# Computational notebook: nanobody mutations against a CI repressor-like protein

The target is the bacteriophage CI repressor-like protein from Chryseobacterium defluvii; the binder is a nanobody.

Target sequence: MKTKTKYEENIERISNDFPIVRRFFTAVYHVIATENLRGFHTFCVINNLNTSNMARLTKEPHRQFPLNLLTLMVEKYNFSAHWLVTGKGPLKNND

Starting nanobody, the first template: EVQLVESGGGLVQAGGSLRLSCVASGIDISGHSLAWYRQPPGNERDWVATIGLRTTEYADSVKGRFTVSRDNAKNTLYLQMNSLEPEDTATYYCWDFHEFIWGQGTLVTVSS

Predicted structure:
């Protein structure tokens, strides 16, 4: 039996009807990996985000999604707004 | 149907080299960002490397030993693994950030 991280499982559980939410969390996990963060909680703390509220977005993607979360990924972590919103184009800006 | 199929895994002695391939079908990976991950036996899947259009990133544990590359004409992602260590033993998976799909994996075993 292969073990996925709970973060990978959470992304897989987000419906394809909410692709922006899926890409946001994909970007979050990418940051966790590339910046060697301990995990999702650490990502939330360093960005002044409530961990429980953030975890809820994976389970209830139909609810309010704060748009400033996209701004965070674009401005702090250099993700492409085009990719986040549409799924097209490079993953990062300068790519 | 969109698929990613990894190959090139096998048994290799420590210090050796392997080259993994990930062939995509049903999609054109030109313009996509892709990644290699690995899952050591009994452990969670760990990030290895990411390749964009002009950029690459590597996990600290593989920098200088592994090189990710792509051949868009062959719709294929590669991972060149040099100076292999027993800690590199894992099933290696490719991932497409645009299609949200994993490959089926290829097993790499590094013996001492």
């Amino acid at each position: 039996m292969k073990t996925k991280t709970k973060y990978e499982e959470n992304i897989e559980r987000i419906s394809n009807d909410f692709p922006i939410v899926r890409r946001f969390f994909t970007a979050v996990y990418h940051v966790i990996a590339t910046e060697n963060l301990r995990g999702f909680h650490t990502f939330c703390v360093i960005n002044n985000l409530n961990t429980s509220n953030m975890a809820r977005l994976t389970k209830e993607p139909h609810r309010q999604f704060p748009l400033n979360l996209l701004t965070l990924m674009v401005e702090k972590y250099n993700f492409s707004a085009h990719w986040l919103v549409t799924g097209k184009g490079p993953l990062k800006n300068n790519d | 149907e969109v698929q990613l199929v990894e190959s090139g895994g096998g048994l290799v002695q420590a210090g050796g080299s392997l080259r993994l391939s990930c062939v995509a079908s049903g999609i054109d990976i030109s313009g996509h960002s892709l990644a290699w991950y690995r899952q050591p036996p009994g452990n969670e899947r760990d990030w290895v490397a990411t390749i964009g259009l002009r950029t690459t990133e590597y996990a600290d544990s593989v920098k200088g030993r592994f090189t990710v590359s792509r051949d868009n004409a062959k719709n294929t992602l590669y991972l060149q693994m040099n100076s292999l260590e027993p800690e590199d033993t894992a099933t290696y998976y490719c991932w497409d950030f645009h299609e949200f799909i994993w490959g089926q994996g290829t097993l790499v075993t590094v013996s001492s």

The structures and the effects on binding in these notes are all computed, plausible estimates from a predictive model rather than laboratory measurements. Residues are numbered sequentially along each chain as shown.

## Threonine in place of Gly52, arginine in place of Glu57

In the variant with threonine in place of Gly52 and arginine in place of Glu57, predicted recognition of the target is far poorer, and the template stays unchanged. Both binder positions lie in CDR2. In the template, Gly52 only grazes the target's Asp95, and Glu57 lightly touches its His30, Thr34 and Lys92. The variant gives no dependable arrangement from which to read new contacts. Arginine probably sits poorly near Lys92 because both are positively charged, but the two mutations cannot be separated.

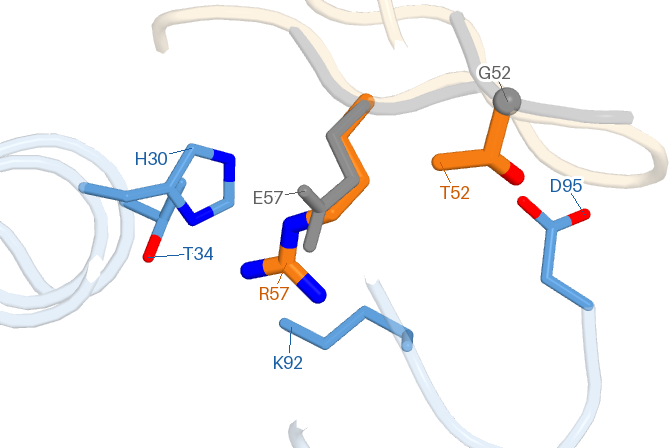
Close-up of arginine in place of Glu57 and threonine in place of Gly52, laid onto the earlier design's pose, with target residues His30, Thr34, Lys92 and Asp95; old side chains are gray, new ones orange and target residues blue. Here and below, any dashes link polar atoms that lie close in one sampled model; the discussion ignores those that don't recur across predictions.

## Serine in place of Thr50, histidine in place of Gly52, arginine in place of Phe100

The variant with serine in place of Thr50, histidine in place of Gly52 and arginine in place of Phe100 shows greatly reduced predicted binding to the target. The template is kept. Its Thr50 and Gly52, both in CDR2, make only slight contact with target residues His30 and Asp95 respectively. Phe100, in CDR3, does more, lying against the target's Arg22, Arg23 and Thr26. No reliable new interface emerges. A likely problem is charge: Arg100 would bring a third positive group beside Arg22 and Arg23. The other two mutations may also contribute.

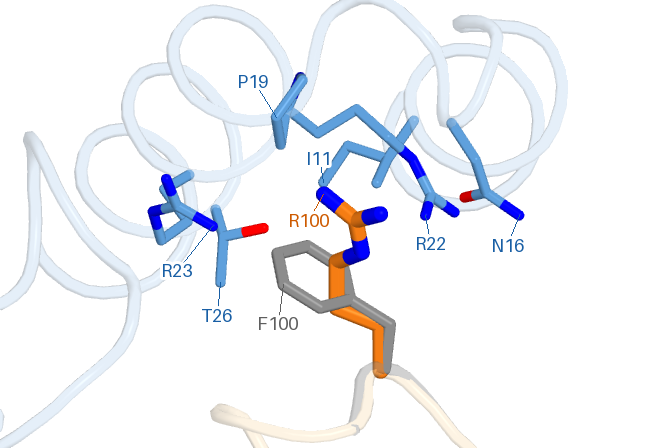
Close-up of arginine in place of Phe100, laid onto the earlier design's pose, with target residues Ile11, Asn16, Pro19, Arg22, Arg23 and Thr26.

## Histidine in place of Glu57, isoleucine in place of His98

Predicted binding of this nanobody to the target, given histidine in place of Glu57 and isoleucine in place of His98, drops sharply. The template remains as it was. There, Glu57 makes light contact with the target's His30, Thr34 and Lys92, while His98 in CDR3 packs against Trp83 and its side chain hydrogen-bonds to the backbone of Gly89. The variant's own contacts cannot be trusted. Isoleucine has no polar side-chain group to replace that hydrogen bond, which may explain part of the loss; the share due to His57 is unknown.

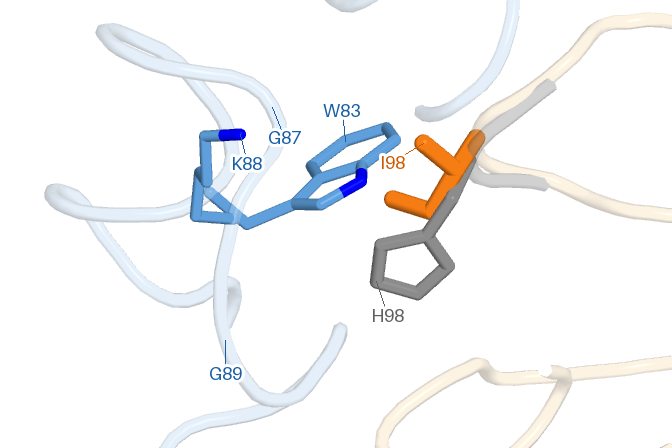
Close-up of isoleucine in place of His98, laid onto the earlier design's pose, with target residues Trp83, Gly87, Lys88 and Gly89.

## Aspartate in place of Gly52, tyrosine in place of Glu57

Predicted binding after aspartate replaces Gly52 and tyrosine replaces Glu57 is better than that of the template. Both mutations are carried forward. Where Gly52 merely brushed the target's Asp95, Asp52 packs against Pro90 and Leu91, and its side chain hydrogen-bonds to the backbone of Leu91 and Lys92. Tyr57 makes only light contact with Lys92. Elsewhere, the binder's Thr55 no longer packs on Asp95. The gain plausibly reflects the polar side chain that glycine lacks, though Tyr57 arrives at the same time and could share in it.

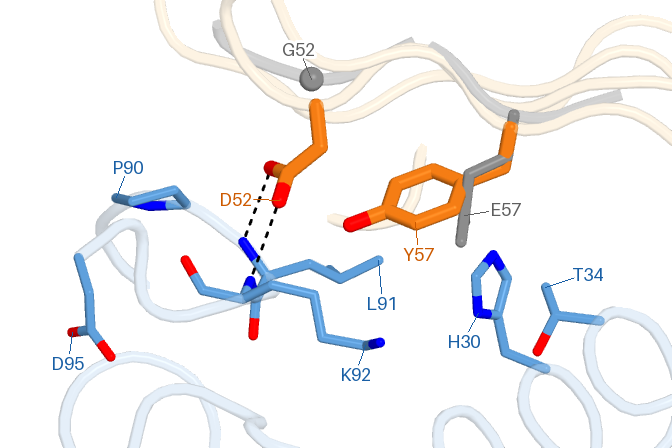
Close-up of aspartate in place of Gly52 and tyrosine in place of Glu57, with target residues His30, Thr34, Pro90, Leu91, Lys92 and Asp95.

## Glutamine in place of Asp52, isoleucine in place of Phe100

Glutamine in place of Asp52 together with isoleucine in place of Phe100, compared with the template, is predicted to reduce affinity for the target greatly. Neither mutation is kept. Gln52 preserves the side-chain hydrogen bonds to the backbone of Leu91 and Lys92, and packs on Lys92 instead of Pro90 and Leu91. Phe100 packs on the target's Ile11, Arg22 and Thr26, whereas Ile100 touches all three only lightly. New hydrogen bonds appear from His98 to the backbone of Gly87 and from the backbone of Gly103 to Lys2, without rescuing the prediction. The smaller isoleucine probably fills less of the space phenylalanine occupied.

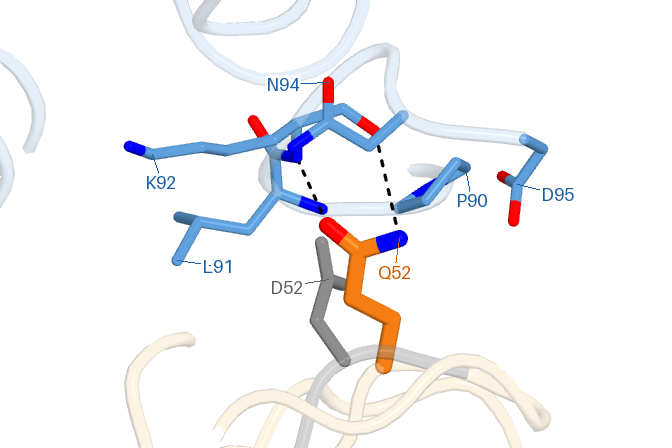
Close-up of glutamine in place of Asp52, with target residues Pro90, Leu91, Lys92, Asn94 and Asp95.

## Glutamate in place of Tyr57, alanine in place of Glu99

In the variant with glutamate in place of Tyr57 and alanine in place of Glu99, predicted recognition of the target is poorer. The template, with Asp52 and Tyr57, stands. Tyr57's light contact with Lys92 gives way to an equally light one between Glu57 and His30. At position 99, in CDR3, neither residue has a lasting contact with the target. The binder's Thr50 also loses a hydrogen bond to His30, which may account for some of the decline, but the contacts do not settle which mutation matters.

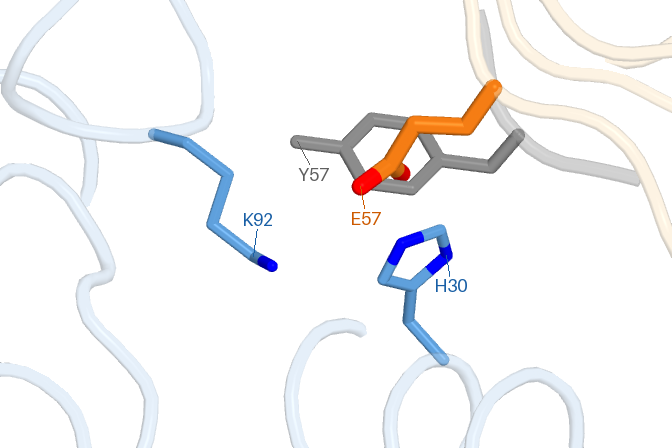
Close-up of glutamate in place of Tyr57, with target residues His30 and Lys92.

## Arginine in place of Ser33, tyrosine in place of His98

The variant with arginine in place of Ser33 and tyrosine in place of His98 shows much reduced predicted binding to the target, so the template does not change. In it, Ser33 of CDR1 packs against the target's Leu91, and His98 combines packing on Trp83 with a side-chain hydrogen bond to the backbone of Gly89. The model offers no settled pose for the replacements. Both are larger than the residues they replace, so crowding is a reasonable suspicion, though not one the contacts can confirm.

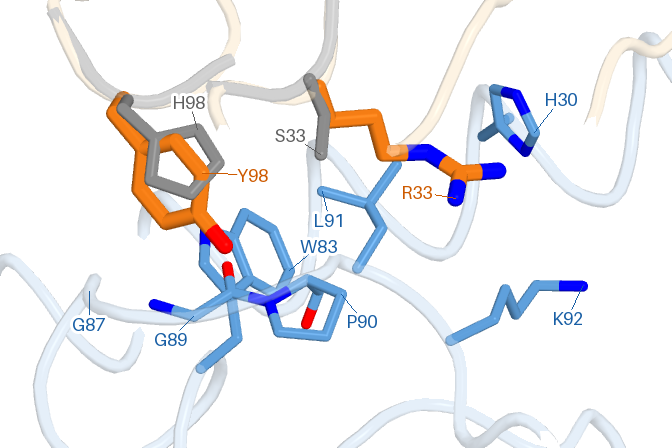
Close-up of tyrosine in place of His98 and arginine in place of Ser33, laid onto the earlier design's pose, with target residues His30, Trp83, Gly87, Gly89, Pro90, Leu91 and Lys92.

## Leucine in place of Gly31, tryptophan in place of Asp52

Predicted binding of the nanobody, given leucine in place of Gly31 and tryptophan in place of Asp52, falls by a large margin. The template is retained. Gly31, in CDR1, lightly meets the target's Gly89. Asp52 is more involved, packing on Pro90 and Leu91 and reaching the backbone of Leu91 and Lys92 with side-chain hydrogen bonds. The variant's interface is too uncertain to describe. Tryptophan is much bulkier than aspartate and may not fit here, but Leu31 could also be at fault.

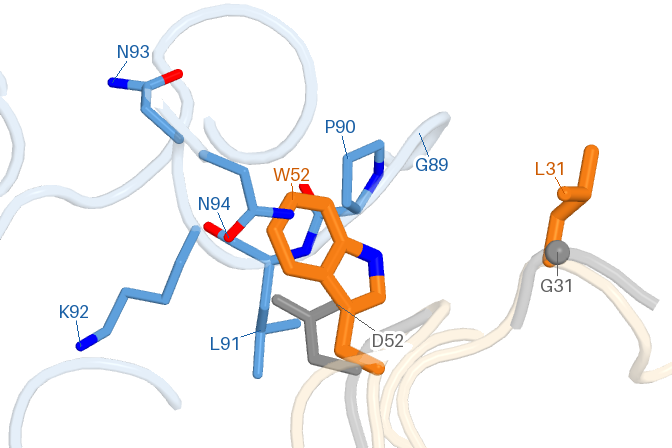
Close-up of tryptophan in place of Asp52 and leucine in place of Gly31, laid onto the earlier design's pose, with target residues Gly89, Pro90, Leu91, Lys92, Asn93 and Asn94.

## Valine in place of Tyr57, tryptophan in place of Phe97, tryptophan in place of His98

Predicted binding after valine replaces Tyr57 and tryptophan replaces both Phe97 and His98 is far worse than that of the template, which carries on unaltered. Tyr57 contributes just a light touch to Lys92. The neighboring CDR3 residues do more: Phe97 packs on the target's Thr26, His30 and Leu91, while His98 engages Trp83 and the backbone of Gly89. No replacement contacts can be assigned. Two adjacent tryptophans add considerable bulk, a plausible source of trouble, but the three mutations are not tested apart.

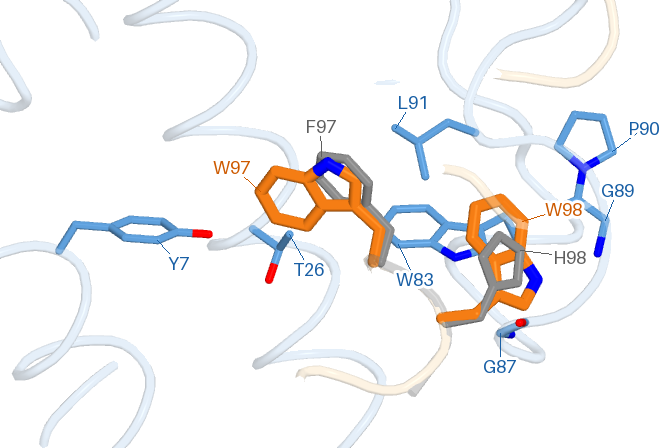
Close-up of tryptophan in place of Phe97 and of His98, laid onto the earlier design's pose, with target residues Tyr7, Thr26, Trp83, Gly87, Gly89, Pro90 and Leu91.

## Asparagine in place of His98

Asparagine in place of His98, compared with the template, is predicted to enhance affinity for the target. The mutation joins Asp52 and Tyr57 in the new template. Asn98 gives up packing on Trp83, but its side chain hydrogen-bonds to the backbone of both Gly87 and Gly89. Next to it, Phe97 gains packing on Trp83 and a hydrogen bond to it through its own backbone. The binder's Ser33 loses its packing on Leu91, and its Trp102 loses packing on Glu8. Asparagine's compact, polar side chain seems to suit the exposed backbone here, and as a lone mutation it can be credited with the predicted gain.

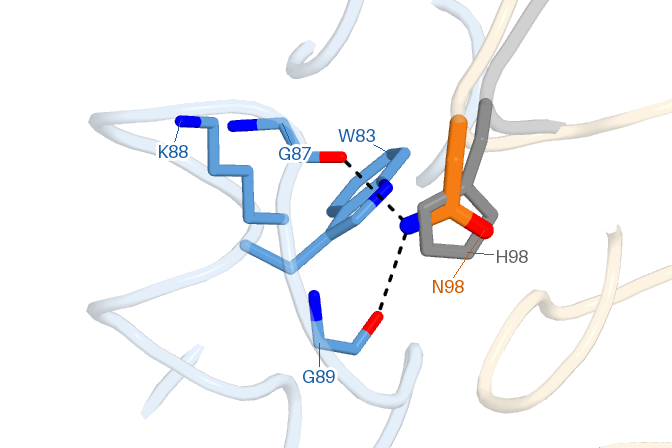
Close-up of asparagine in place of His98, with target residues Trp83, Gly87, Lys88 and Gly89.

## Serine in place of Arg54

In the variant with serine in place of Arg54, predicted recognition of the target is essentially intact. With no clear advantage, the mutation is not adopted, and the template keeps Arg54. This CDR2 residue has no lasting contact with the target in the current template, and neither does Ser54. Losing arginine's charge and length therefore probably costs little in this pose.

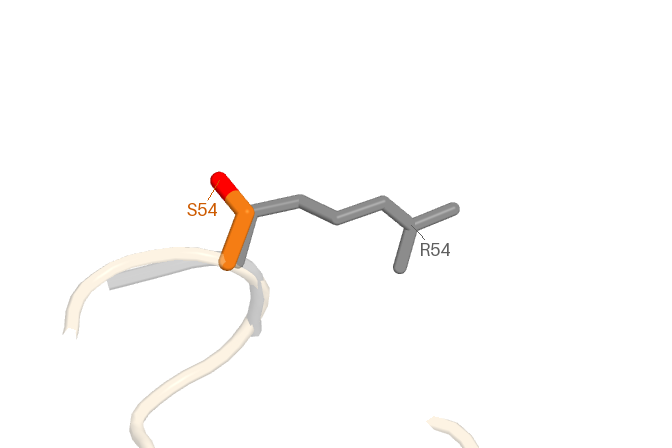
Close-up of serine in place of Arg54, with no target residue close enough to be drawn.

## Glycine in place of Asp52, glutamate in place of Tyr57, methionine in place of Phe100

The variant with glycine in place of Asp52, glutamate in place of Tyr57 and methionine in place of Phe100 shows improved predicted binding to the target. All three mutations enter the template, returning positions 52 and 57 to their starting residues while Asn98 stays. Gly52 loses Asp52's contacts with Pro90, Leu91 and Lys92, and Glu57 only lightly touches His30 and Thr34, where Tyr57 packed on Thr34. Met100 still packs on Arg22 and Thr26, though not on Ile11. Leu53 and Arg54 now form backbone hydrogen bonds to Asp95, and Leu53 packs on it. These gains may offset the losses, but no single mutation can claim the result.

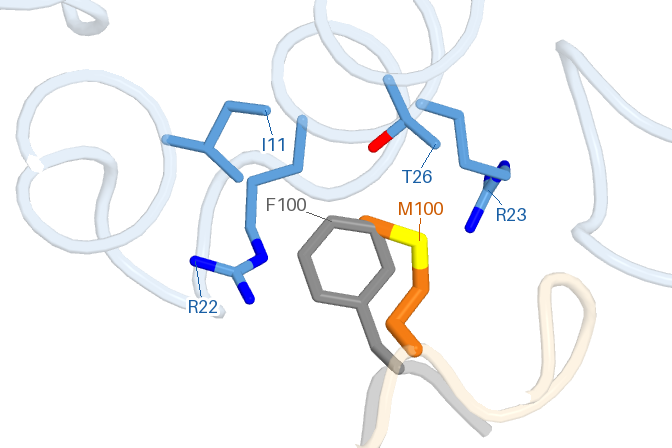
Close-up of methionine in place of Phe100, with target residues Ile11, Arg22, Arg23 and Thr26.

## Threonine in place of Gly31, methionine in place of Phe97, valine in place of Asn98

Predicted binding of the nanobody, given threonine in place of Gly31, methionine in place of Phe97 and valine in place of Asn98, drops heavily. The template is unchanged. Its Gly31 brushes Gly89 and Pro90; Phe97 packs on Thr26, His30, Trp83 and Leu91 and makes a backbone hydrogen bond to Trp83; Asn98 bonds through its side chain to the backbone of Gly87 and Gly89. The variant yields no interpretable interface. Valine's side chain cannot form Asn98's hydrogen bonds, a likely but not isolated contributor.

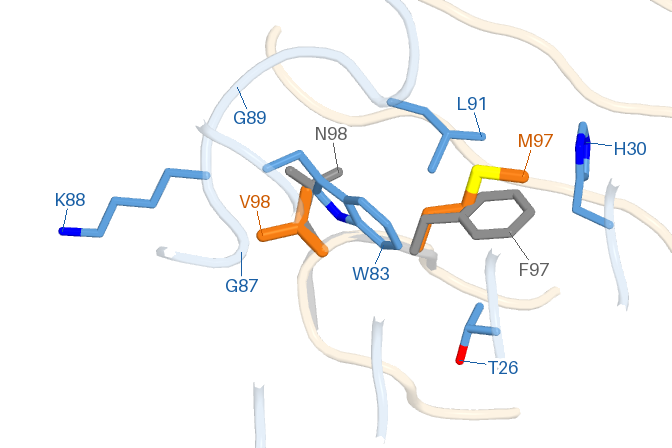
Close-up of methionine in place of Phe97 and valine in place of Asn98, laid onto the earlier design's pose, with target residues Thr26, His30, Trp83, Gly87, Lys88, Gly89 and Leu91.

## Glutamine in place of Gly31, lysine in place of Arg54, methionine in place of Asn98

Predicted binding after glutamine replaces Gly31, lysine replaces Arg54 and methionine replaces Asn98 is far worse than that of the template, which is kept. Here the new contacts can be read. Gln31 has no steady one. Lys54 retains much of Arg54's role, with a side-chain hydrogen bond to the backbone of Asn94, plus a backbone hydrogen bond to Asp95 and packing on it. Met98, however, packs on Lys88 and loses the hydrogen bonds to Gly87 and Gly89. Its nonpolar side chain cannot replace them, which probably contributes to the large predicted loss.

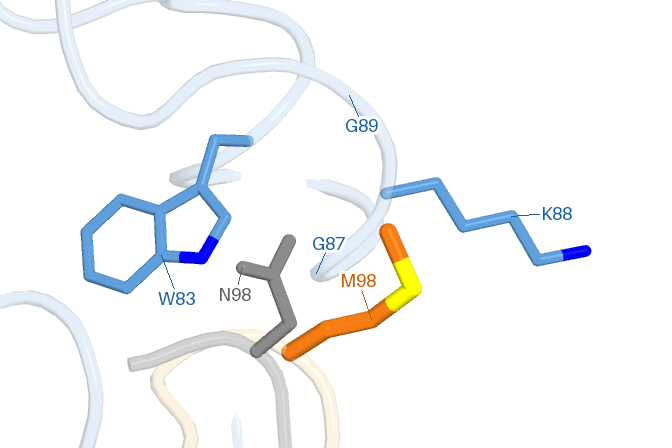
Close-up of methionine in place of Asn98, with target residues Trp83, Gly87, Lys88 and Gly89.

## Asparagine in place of Gly52, serine in place of Arg54, tyrosine in place of Glu57

Asparagine in place of Gly52, serine in place of Arg54 and tyrosine in place of Glu57, compared with the template, are together predicted to enhance affinity for the target. All three are carried forward alongside Asn98 and Met100. Asn52 forms side-chain hydrogen bonds to the backbone of Leu91 and Lys92, packs on Lys92 and hydrogen-bonds to Asp95. Ser54 gives up Arg54's reach to Asn94 but keeps hydrogen bonding to Asp95, and Tyr57 gains a hydrogen bond to Asn94. Thr50 now packs on His30, and Thr55 makes a backbone hydrogen bond to Asp95. The added polar contacts plausibly help, as a group.

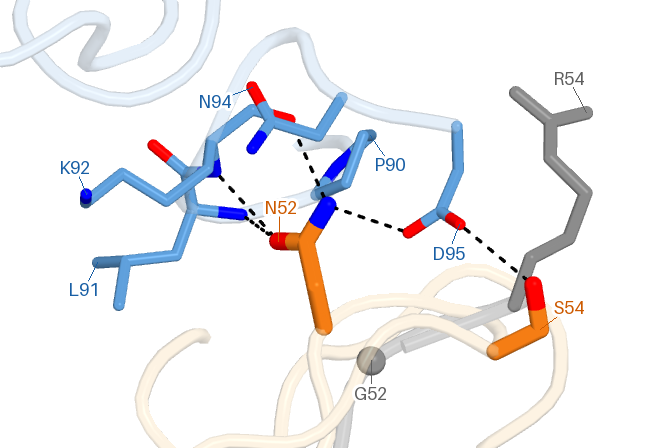
Close-up of asparagine in place of Gly52 and serine in place of Arg54, with target residues Pro90, Leu91, Lys92, Asn94 and Asp95.

## Threonine in place of Ser33, histidine in place of Phe97, valine in place of Met100

In the variant with threonine in place of Ser33, histidine in place of Phe97 and valine in place of Met100, predicted recognition of the target is far poorer. The template holds. Its Ser33 packs on Leu91 and hydrogen-bonds through its side chain to that residue's backbone. Phe97 packs on Thr26, His30 and Leu91, with a backbone hydrogen bond to Trp83, and Met100 packs on Thr26. None of the replacements has a trustworthy placement. Histidine is more polar than phenylalanine and may be a weaker partner for Leu91, but the other mutations could matter as much.

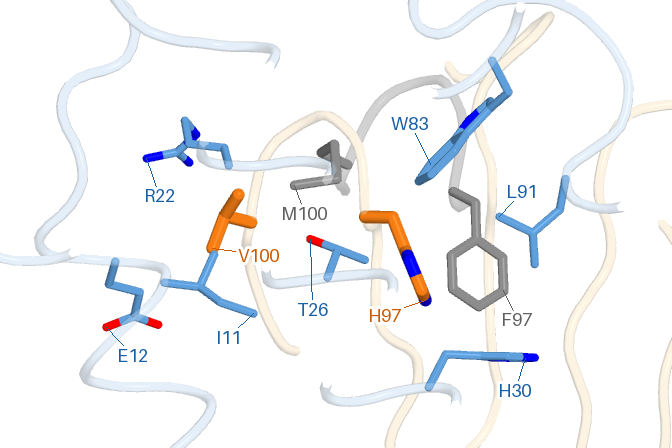
Close-up of histidine in place of Phe97 and valine in place of Met100, with target residues Ile11, Glu12, Arg22, Thr26, His30, Trp83 and Leu91.

## Arginine in place of Asn52, phenylalanine in place of Leu53, leucine in place of Asn98

The variant with arginine in place of Asn52, phenylalanine in place of Leu53 and leucine in place of Asn98 shows severely reduced predicted binding to the target, and the template is retained. Asn52 links to Leu91, Lys92 and Asp95; Leu53 packs on Pro90 and Asp95 and makes a backbone hydrogen bond to Asp95; Asn98 holds the backbone of Gly87 and Gly89. The variant's pose is too unsure to show what replaces them. Arg52 would place a positive charge near Lys92, one plausible difficulty among three untested separately.

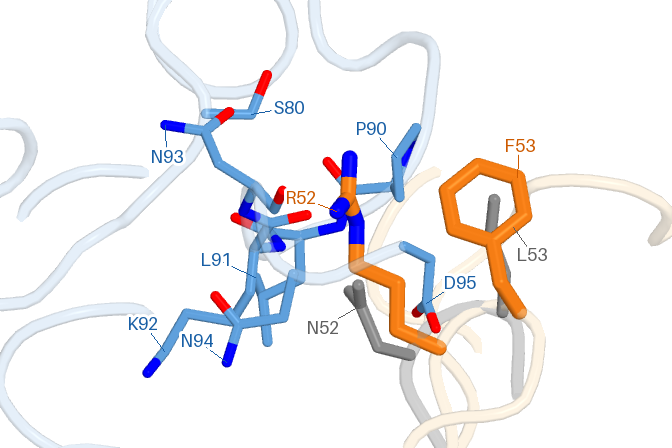
Close-up of arginine in place of Asn52 and phenylalanine in place of Leu53, laid onto the earlier design's pose, with target residues Ser80, Pro90, Leu91, Lys92, Asn93, Asn94 and Asp95.

## The final design

The best design overall is the template that carries Asn52, Ser54, Tyr57, Asn98 and Met100. Its predicted binding is far better than that of the starting nanobody.

Final nanobody sequence: EVQLVESGGGLVQAGGSLRLSCVASGIDISGHSLAWYRQPPGNERDWVATINLSTTYYADSVKGRFTVSRDNAKNTLYLQMNSLEPEDTATYYCWDFNEMIWGQGTLVTVSS

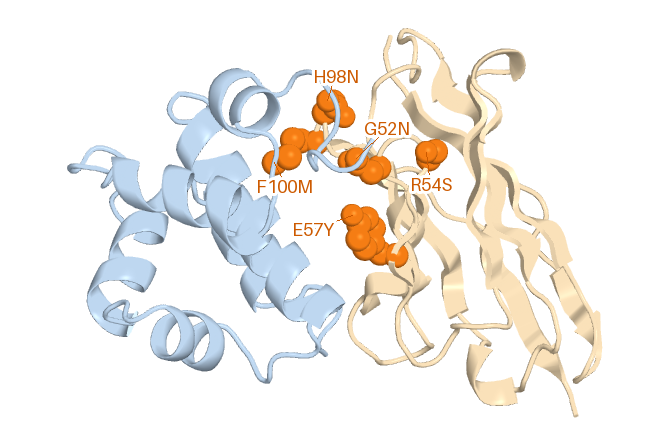
The whole final complex, with the target pale blue, the binder pale orange and the side chains that differ from the start shown as orange spheres.

## What this target wants from a binder

The predictions favor a compact, polar side chain at binder position 98, able to hydrogen-bond to the backbone of the target's Gly87 and Gly89. Asparagine is the best-supported choice, since it was tested alone. Isoleucine, valine, leucine, methionine, tyrosine and tryptophan all appear there in variants with large predicted losses, always alongside other mutations.

At position 52, asparagine or aspartate can reach the backbone of Leu91 and Lys92. Glycine is also tolerated in one improved combination, so this reach is helpful rather than essential. Threonine, histidine, glutamine, tryptophan and arginine are riskier on this evidence, though none was tested alone. Tyrosine at 57 features in two improved combinations; glutamate gives mixed results, and arginine, histidine and valine accompany large losses.

The CDR3 residues facing the target's helices need to pack well. The predictions favor keeping phenylalanine at 97, against Thr26, His30 and Leu91, and phenylalanine or methionine at 100, near Thr26. Arginine, isoleucine and valine at 100 all occur in much poorer variants, and added positive charge beside Arg22 and Arg23 is best avoided.

Near the target's C-terminal end, Leu53, Ser54 and Thr55 gather around Asp95. Serine at 54 is acceptable, while leucine at 53 is worth keeping, since its one replacement belongs to a failed combination. Small residues at 31 and 33 also look prudent: every variant that changes either is predicted to be far worse, though never through that mutation alone. Around this core, the framework adds support through Arg45, which forms a salt bridge with Glu8, Trp47 against Ala33 and Thr34, and Asp60, which hydrogen-bonds to Asn36. None of these three was varied, so their importance is inferred only from the modelled contacts.